The target is a GntR-family regulatory protein from Micromonospora, possibly just one domain of it. The site is a largely helical surface with adjoining loops, where arginines lie among small side chains, and the binder is an antibody Fv.

Target sequence: MTPVPIPHSAQEIADDLTRRIGAGEFPRGARLPTYDALAVEYGSARRTVARAVDALKARGIVVGVPGSGTYVAEA

Starting design: VH: EVQLVQSGAEVKKPGASVKVSCKASGYTFTDGVIHWVRQAPGQGLEWIGGILPENDKTFYRRKFQGRVTMTADTSTSTVYMELSSLRSEDTAVYYCARFDDEDTDEEYWGQGTLVTVSS VL: DVQVTQSPSSLSASVGDRVTITCRSSESLSEELAKLGLSWYLHKPGKAPQLLIYEASTRASGVPDRFSGSGSGTDFTLTISSLQPEDFATYYCQQEFATRLTFGQGTKVEIK

Here is the predicted structure of the unmutated complex.
């Protein structure tokens, strides 16, 4: 088993999430884990995850729904 | 609106356990960590731990490892913090708190629960 | 466990004074992680803690302009530019890492 380096920075997290979405781990319309859950996964801070997700939102990869969560974009 | 409502004050003897509840309401789903923080008289704020209700993953400050148990009931949006082997030093106000994902400067704190440990 | 060291433990000041409180996060965190996870709180007896500053320097909504945060590396500063009567309270820095929180020891600000 080859360990994958744990992304810590917002850019590294955004890149890894993009890869995981492209690999089908989160299908179109699926909800991403919460920022807290992602911060645990990535060994990072909740607000660092927020910066990463903002980058994905800016690229149209995900969409935030206030009070509900962050979802993989349909288109 | 998100609200966190805690159970009422408790008086316990040394060696007993206490279980404090924190009921969340006013949001459309039940994820994100609920943190527990206490303040003993004349002391600062102290993080005890947290629980992610979606999968029951817990995070305990090392000092409390072995004495604290956090559980969640997602059907009632309630988390519980149980502290065992109580000592007089555990007398404190205990708070639960949740932080919002989309509005990262929004924080929701419970009203606090006074736990008094006395003989 | 991330370590956070805050100073001073207390101070006395007059209304209108400039107040500075410092906080150092653990050397084990990168500068980016330390900055993005660093918050400042105000706490008054009988009330829940109130967020003042997050991401080291970003003021939370509704927090007066007299509160500001700054930092370099893993060293951070909360500044109150002109102390008001309602500002006597205990102030805490807080570091977050992987959902875990660590509060500084606190700084009690007393009004002369």

Every structure and every effect on binding here comes from computational prediction, not from measurement. Binder residues carry the label VH or VL, and unlabelled residues belong to the target. Numbering runs sequentially along each chain and follows no antibody scheme.

At the start, acidic binder side chains pair with the target's R31, R51 and K57, while CDR-H3 and CDR-L3 meet around R46. Each step edits the incumbent, the best design so far, and an edit is carried forward only if the variant scores above it.

Q: What happens with VH F99P, in CDR-H3?

A: It scores below the incumbent and is dropped. VH F99 rests against R46, and with proline there the complex cannot be modelled with confidence. Proline removes both the aromatic ring and the backbone NH while restricting the loop's shape, and any of these could be responsible.

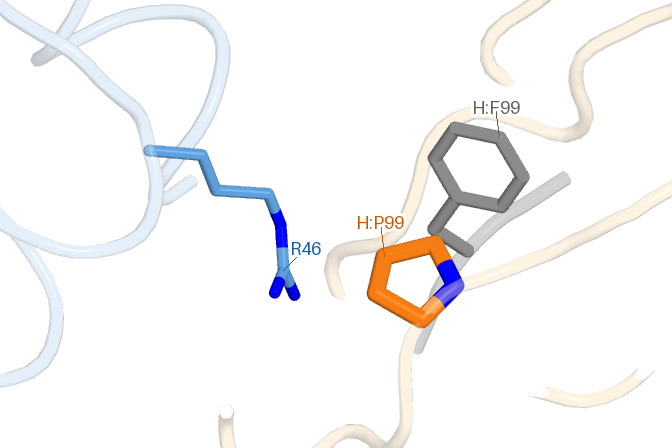
VH F99P beside target R46, with the old side chain in gray, the new one in orange and the target in blue. These views use one predicted model apiece and draw its polar contacts as dashes; the discussion ignores those that don't recur across predictions.

Q: How does VH N55L, in CDR-H2, fare?

A: The edit is predicted to be helpful and joins the incumbent. Asparagine has no stable partner, whereas leucine lies against A37 and V40, a nonpolar patch that plausibly suits it. Nearby, VH L52 now meets D36 and VH E54 hydrogen-bonds to T34, although VH T28 and VL T99 lose their hydrogen bonds to the target backbone.

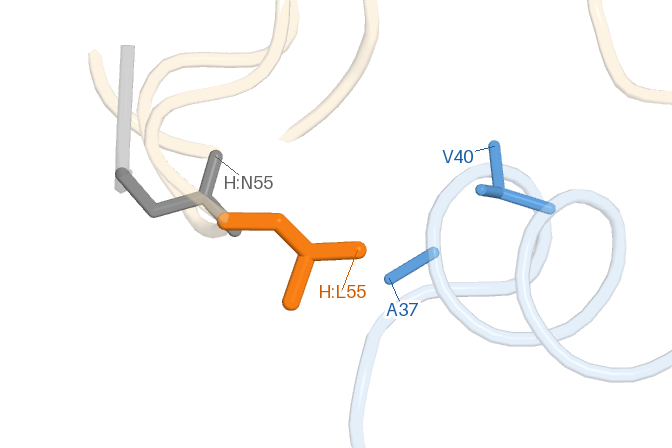
VH N55L with target A37 and V40.

Q: What does VL F97L do in CDR-L3?

A: This variant scores far above the incumbent and replaces it. Phenylalanine leans on G43, while leucine meets S44, and a hydrogen bond appears between VL S39 and R47. The smaller side chain may let the light chain settle more closely against this target loop.

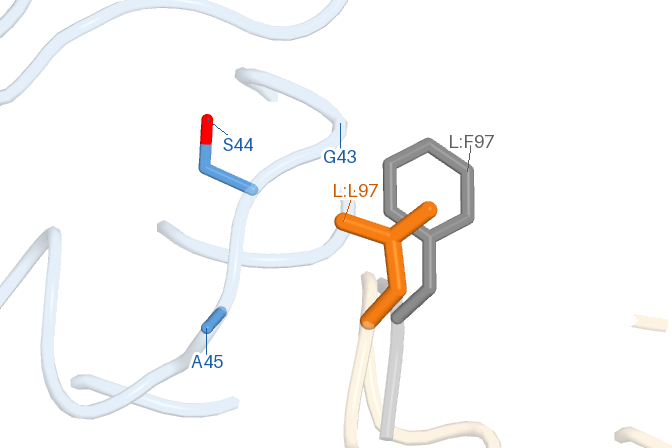
VL F97L with target G43, S44 and A45.

Q: And the neighbouring edit, VL E96T?

A: It is predicted to be very harmful, so glutamate stays. VL E96 lies along A45 and R46 and hydrogen-bonds to the R46 backbone. Threonine is probably too short to do the same, though the variant yields no reliable binding arrangement to inspect.

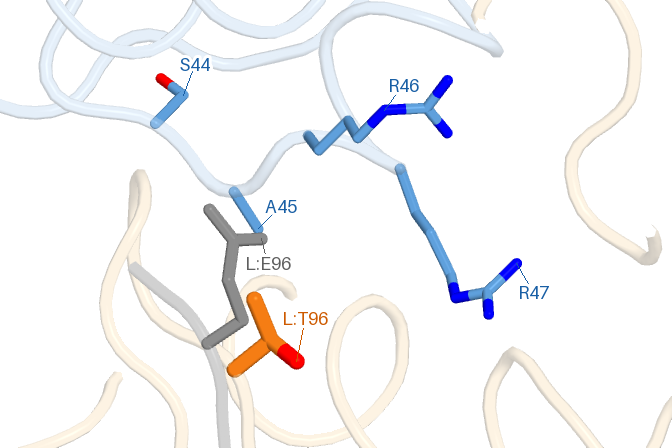
VL E96T with target S44, A45, R46 and R47.

Q: What follows from VH D31S, in CDR-H1?

A: The variant scores level with the incumbent, which stands. Aspartate forms a salt bridge with R31 and touches T34, while serine only grazes them. That charge pair appears to add little, perhaps because water competes well for both partners.

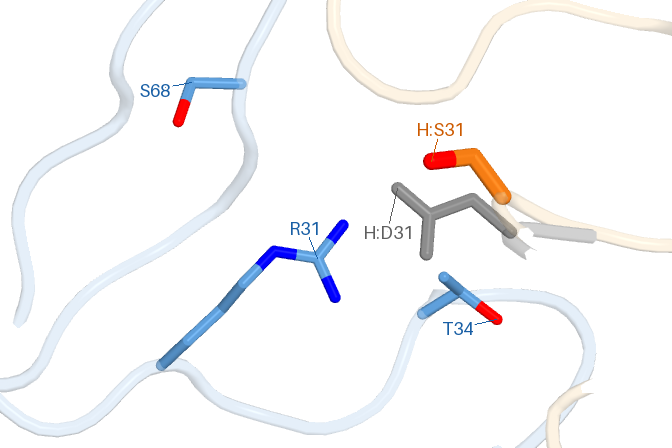
VH D31S with target R31, T34 and S68.

Q: How does CDR-H3 respond to VH D101G?

A: The edit is predicted to be harmless but brings no gain, and is not kept. Aspartate contacts Y35 and hydrogen-bonds to its backbone, whereas glycine hardly reaches it. New contacts of VH T104 with R47 and VL L97 with P7 may make up the difference.

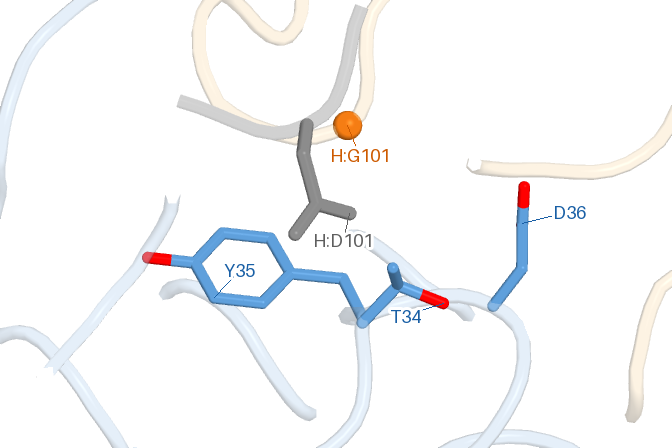
VH D101G with target T34, Y35 and D36.

Q: What about an aromatic ring in CDR-L1, through VL L33Y?

A: It scores about the same, and leucine remains. Leucine touches P7 and S44. Tyrosine touches P7 and H8 and hydrogen-bonds to the P7 backbone, so one set of contacts seems to be exchanged for another of similar worth.

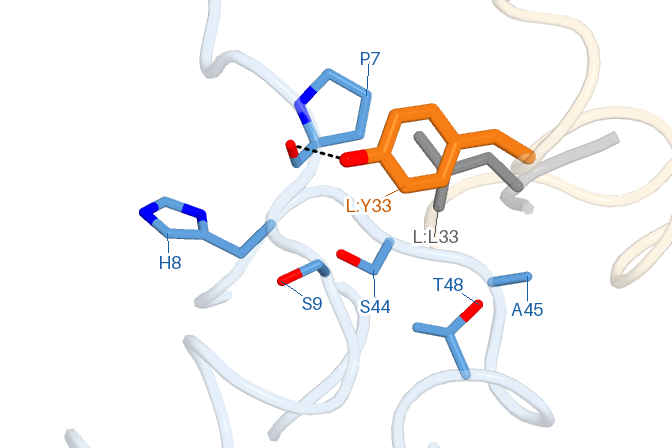
VL L33Y with target residues including P7, H8 and S44.

Q: Where does VL L36G, in the same loop, leave the design?

A: Level with the incumbent, so the edit is set aside. Leucine lies against T48 and R51, while glycine only brushes A45, R47 and T48. VH T104 again picks up contact with R47, which may offset the missing side chain.

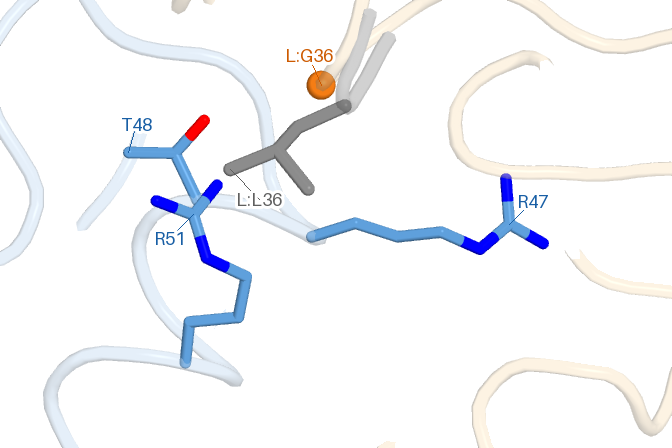
VL L36G with target R47, T48 and R51.

Q: What is the effect of VL E32S, also in CDR-L1?

A: This step is predicted to be harmful and is discarded. Glutamate reaches S9 and accepts a hydrogen bond from the A10 backbone, at the start of a helix, where a negative charge is often welcome. Serine, short and neutral, keeps no lasting hold on the target.

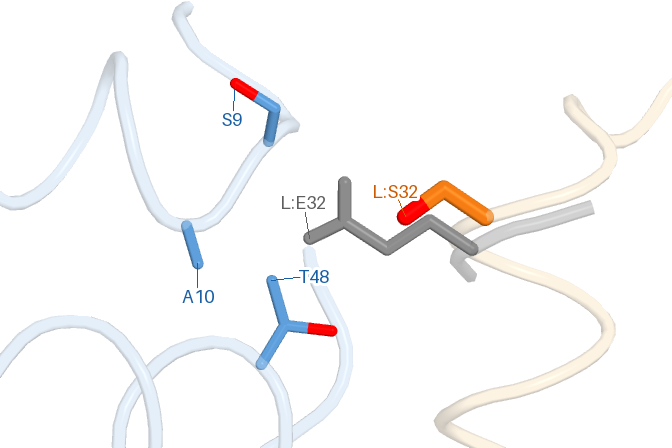
VL E32S with target S9, A10 and T48.

Q: How does VH E54D, one acid for another in CDR-H2, compare?

A: It scores far below the incumbent, and glutamate is retained. VH E54 sits against T34 and hydrogen-bonds to both its side chain and its backbone, whereas aspartate makes no consistent contact. Since the charge is unchanged, the likely cause is the reach lost with a single methylene group.

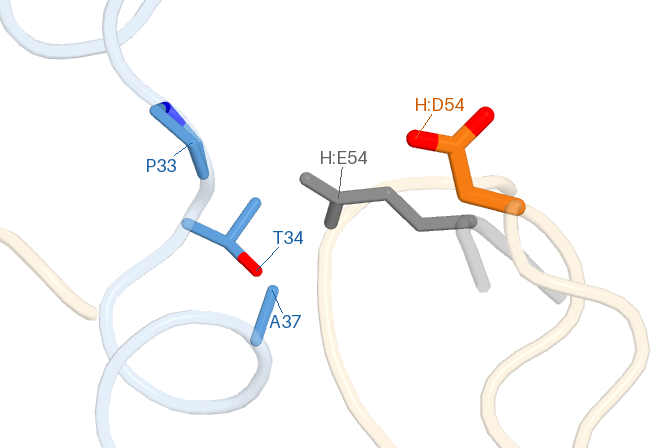
VH E54D with target P33, T34 and A37.

Q: What comes of VL A98I, in CDR-L3?

A: The variant scores below the incumbent and goes no further. Alanine nestles against G43, and its backbone hydrogen-bonds to that of S44. Isoleucine keeps G43 and adds V40 but loses this bond, while VL L97 leaves S44 and VL E32 leaves S9 and A10. The branched side chain probably holds the two backbones apart.

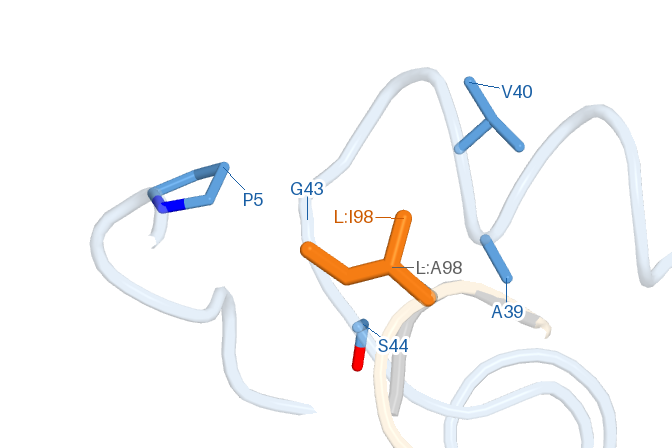
VL A98I with target residues including V40, G43 and S44.

Q: Back in CDR-H1, what does VH D31E do?

A: It is predicted to be harmless, with no benefit, so aspartate stays. Glutamate reproduces the salt bridge to R31 and the contact with T34. Together with the serine variant, this suggests a position that is fairly indifferent to length and charge.

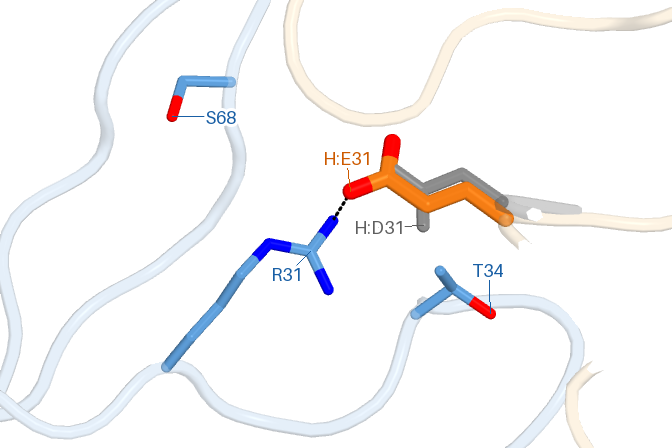
VH D31E with target R31, T34 and S68.

Q: How does VL T99K, in CDR-L3, turn out?

A: Lysine is predicted to be very harmful and is rejected. Threonine simply rests on D36. Lysine forms a salt bridge with D36 and extends to A39 and V40, but brings its positive charge close to R46. VH L52 also loses A37, and VL S39 loses its hydrogen bond to R47. Repulsion and crowding plausibly outweigh the new charge pair.

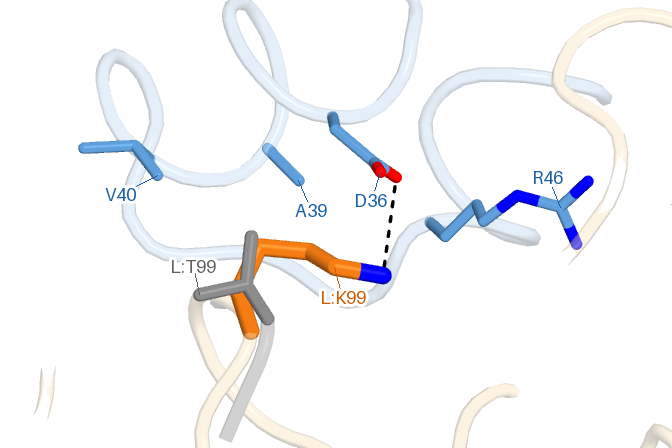
VL T99K with target D36, A39, V40 and R46.

Q: What happens when CDR-H1 takes VH G32N?

A: The result scores below the incumbent, which keeps its glycine. Both residues only skim T34 and D36, so the direct contacts explain little. Elsewhere, the VH D31 backbone gains a hydrogen bond to T34 and VL T99 reaches V40, but VL E32 lets go of S9 and A10, and VL S39 of R47. The whole Fv may be shifting on the site.

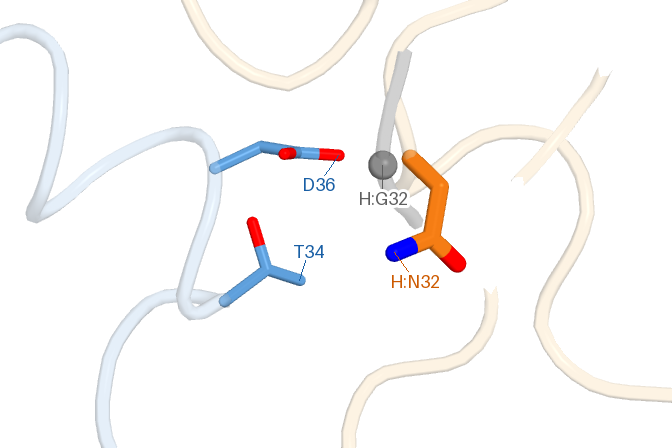
VH G32N with target T34 and D36.

Q: What happens when CDR-L1 takes VL G37A?

A: This edit is predicted to be helpful, and the variant becomes the incumbent. Alanine, like glycine, scarcely meets A45. VL L97 gains contact with A45, while VL E32 loses S9 and A10 and VL L33 loses S44. These exchanges do not clearly explain the gain, though alanine may steady the loop by limiting its flexibility.

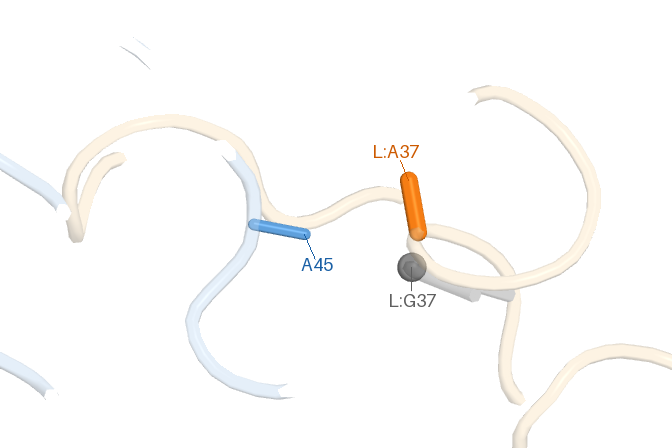
VL G37A with target A45.

Q: How does VL L36Q, one position earlier, fare?

A: It scores far below the incumbent and is dropped. Leucine's contacts with T48 and R51 vanish, and glutamine finds no stable partner. VH F99 loses its packing against R46, VL S39 its bond to R47 and VL E96 its contact with A45, while VH gains contacts with A37, V40 and G64. Glycine is tolerated here on the previous incumbent, so the trouble may be a polar side chain disturbing the fit, more than the absence of leucine.

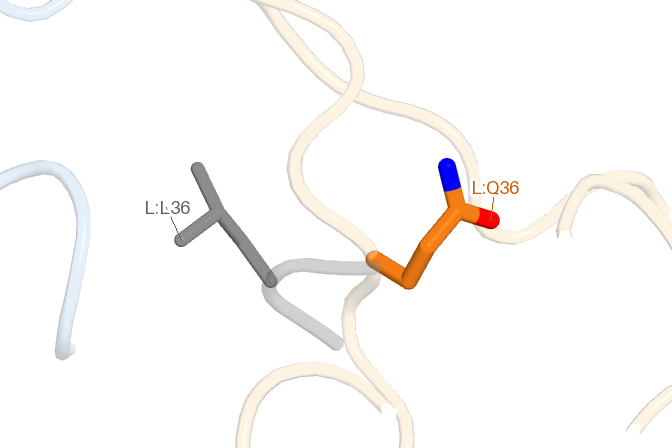
VL L36Q, with the old binder laid onto the new pose and no target residue close enough to draw.

Q: What does VH T104L do in CDR-H3?

A: The variant scores on a par with the incumbent, and threonine stays. Both residues lie against R47 and hydrogen-bond to it through their own backbone, which may explain the tolerance. Leucine trades Y35 for A50, and VH F99 loses its packing and backbone hydrogen bond with R46, at no evident net cost.

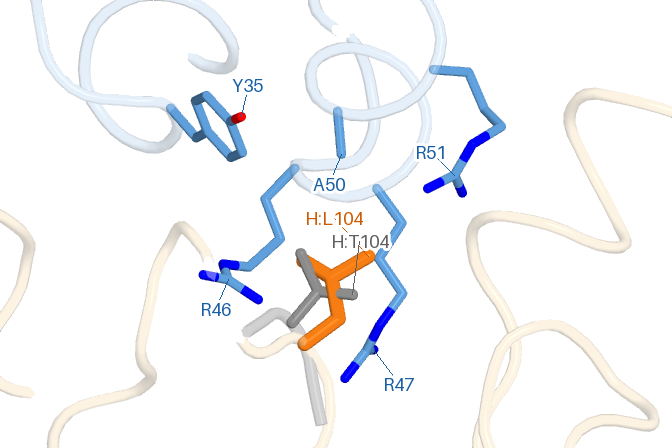
VH T104L with target Y35, R46, R47, A50 and R51.

Q: What about a charge in CDR-L1, through VL L33E?

A: The edit is predicted to be harmless but no improvement, and is not adopted. Leucine touches P7 and S9, whereas glutamate lies against T48 and hydrogen-bonds to it. As with tyrosine, this position seems to offer different partners to different side chains.

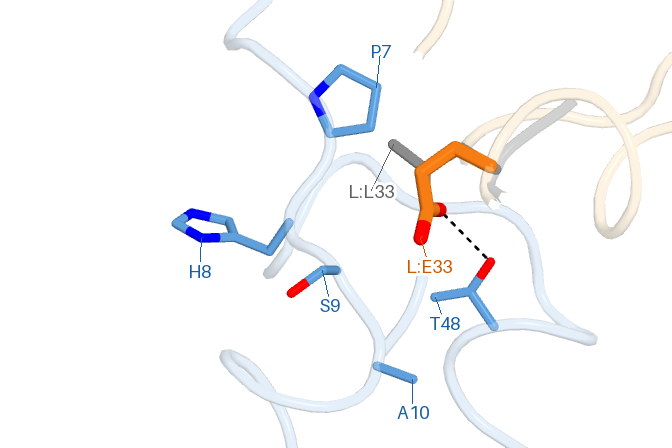
VL L33E with target residues including P7, S9 and T48.

The best design overall is VH N55L + VL F97L + VL G37A. It scores far above the start, and its interface is predicted with confidence.

Final design: VH: EVQLVQSGAEVKKPGASVKVSCKASGYTFTDGVIHWVRQAPGQGLEWIGGILPELDKTFYRRKFQGRVTMTADTSTSTVYMELSSLRSEDTAVYYCARFDDEDTDEEYWGQGTLVTVSS VL: DVQVTQSPSSLSASVGDRVTITCRSSESLSEELAKLALSWYLHKPGKAPQLLIYEASTRASGVPDRFSGSGSGTDFTLTISSLQPEDFATYYCQQELATRLTFGQGTKVEIK

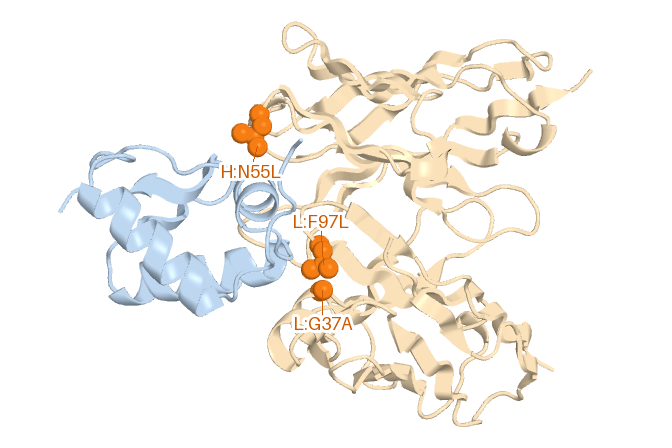
The final complex, with the target in pale blue, the binder in pale orange and the side chains that differ from the start as orange spheres.

The predictions favor a binder that fits closely along the target's G43 to R47 and also covers T34 to V40. On the first stretch, they favor glutamate at VL 96 to reach the R46 backbone, leucine over phenylalanine at VL 97, a small residue at VL 98 that allows backbone pairing with S44, and phenylalanine over proline at VH 99. Alanine is preferred to glycine at nearby VL 37. On the second stretch, they favor the full length of glutamate at VH 54 for T34, and nonpolar leucine at VH 55 for A37. Salt bridges from VH E102 to K57 and VL E55 to R51 are present at both start and finish, though no step tests them.

The predictions leave latitude at VH 31, VH 101, VH 104 and VL 33. They disfavor lysine at VL 99 near R46, glutamine at VL 36, asparagine in place of VH G32 and, at least before VL G37A, serine at VL 32. On this surface, side chains of suitable size and reach appear to do more for predicted binding than an added salt bridge does.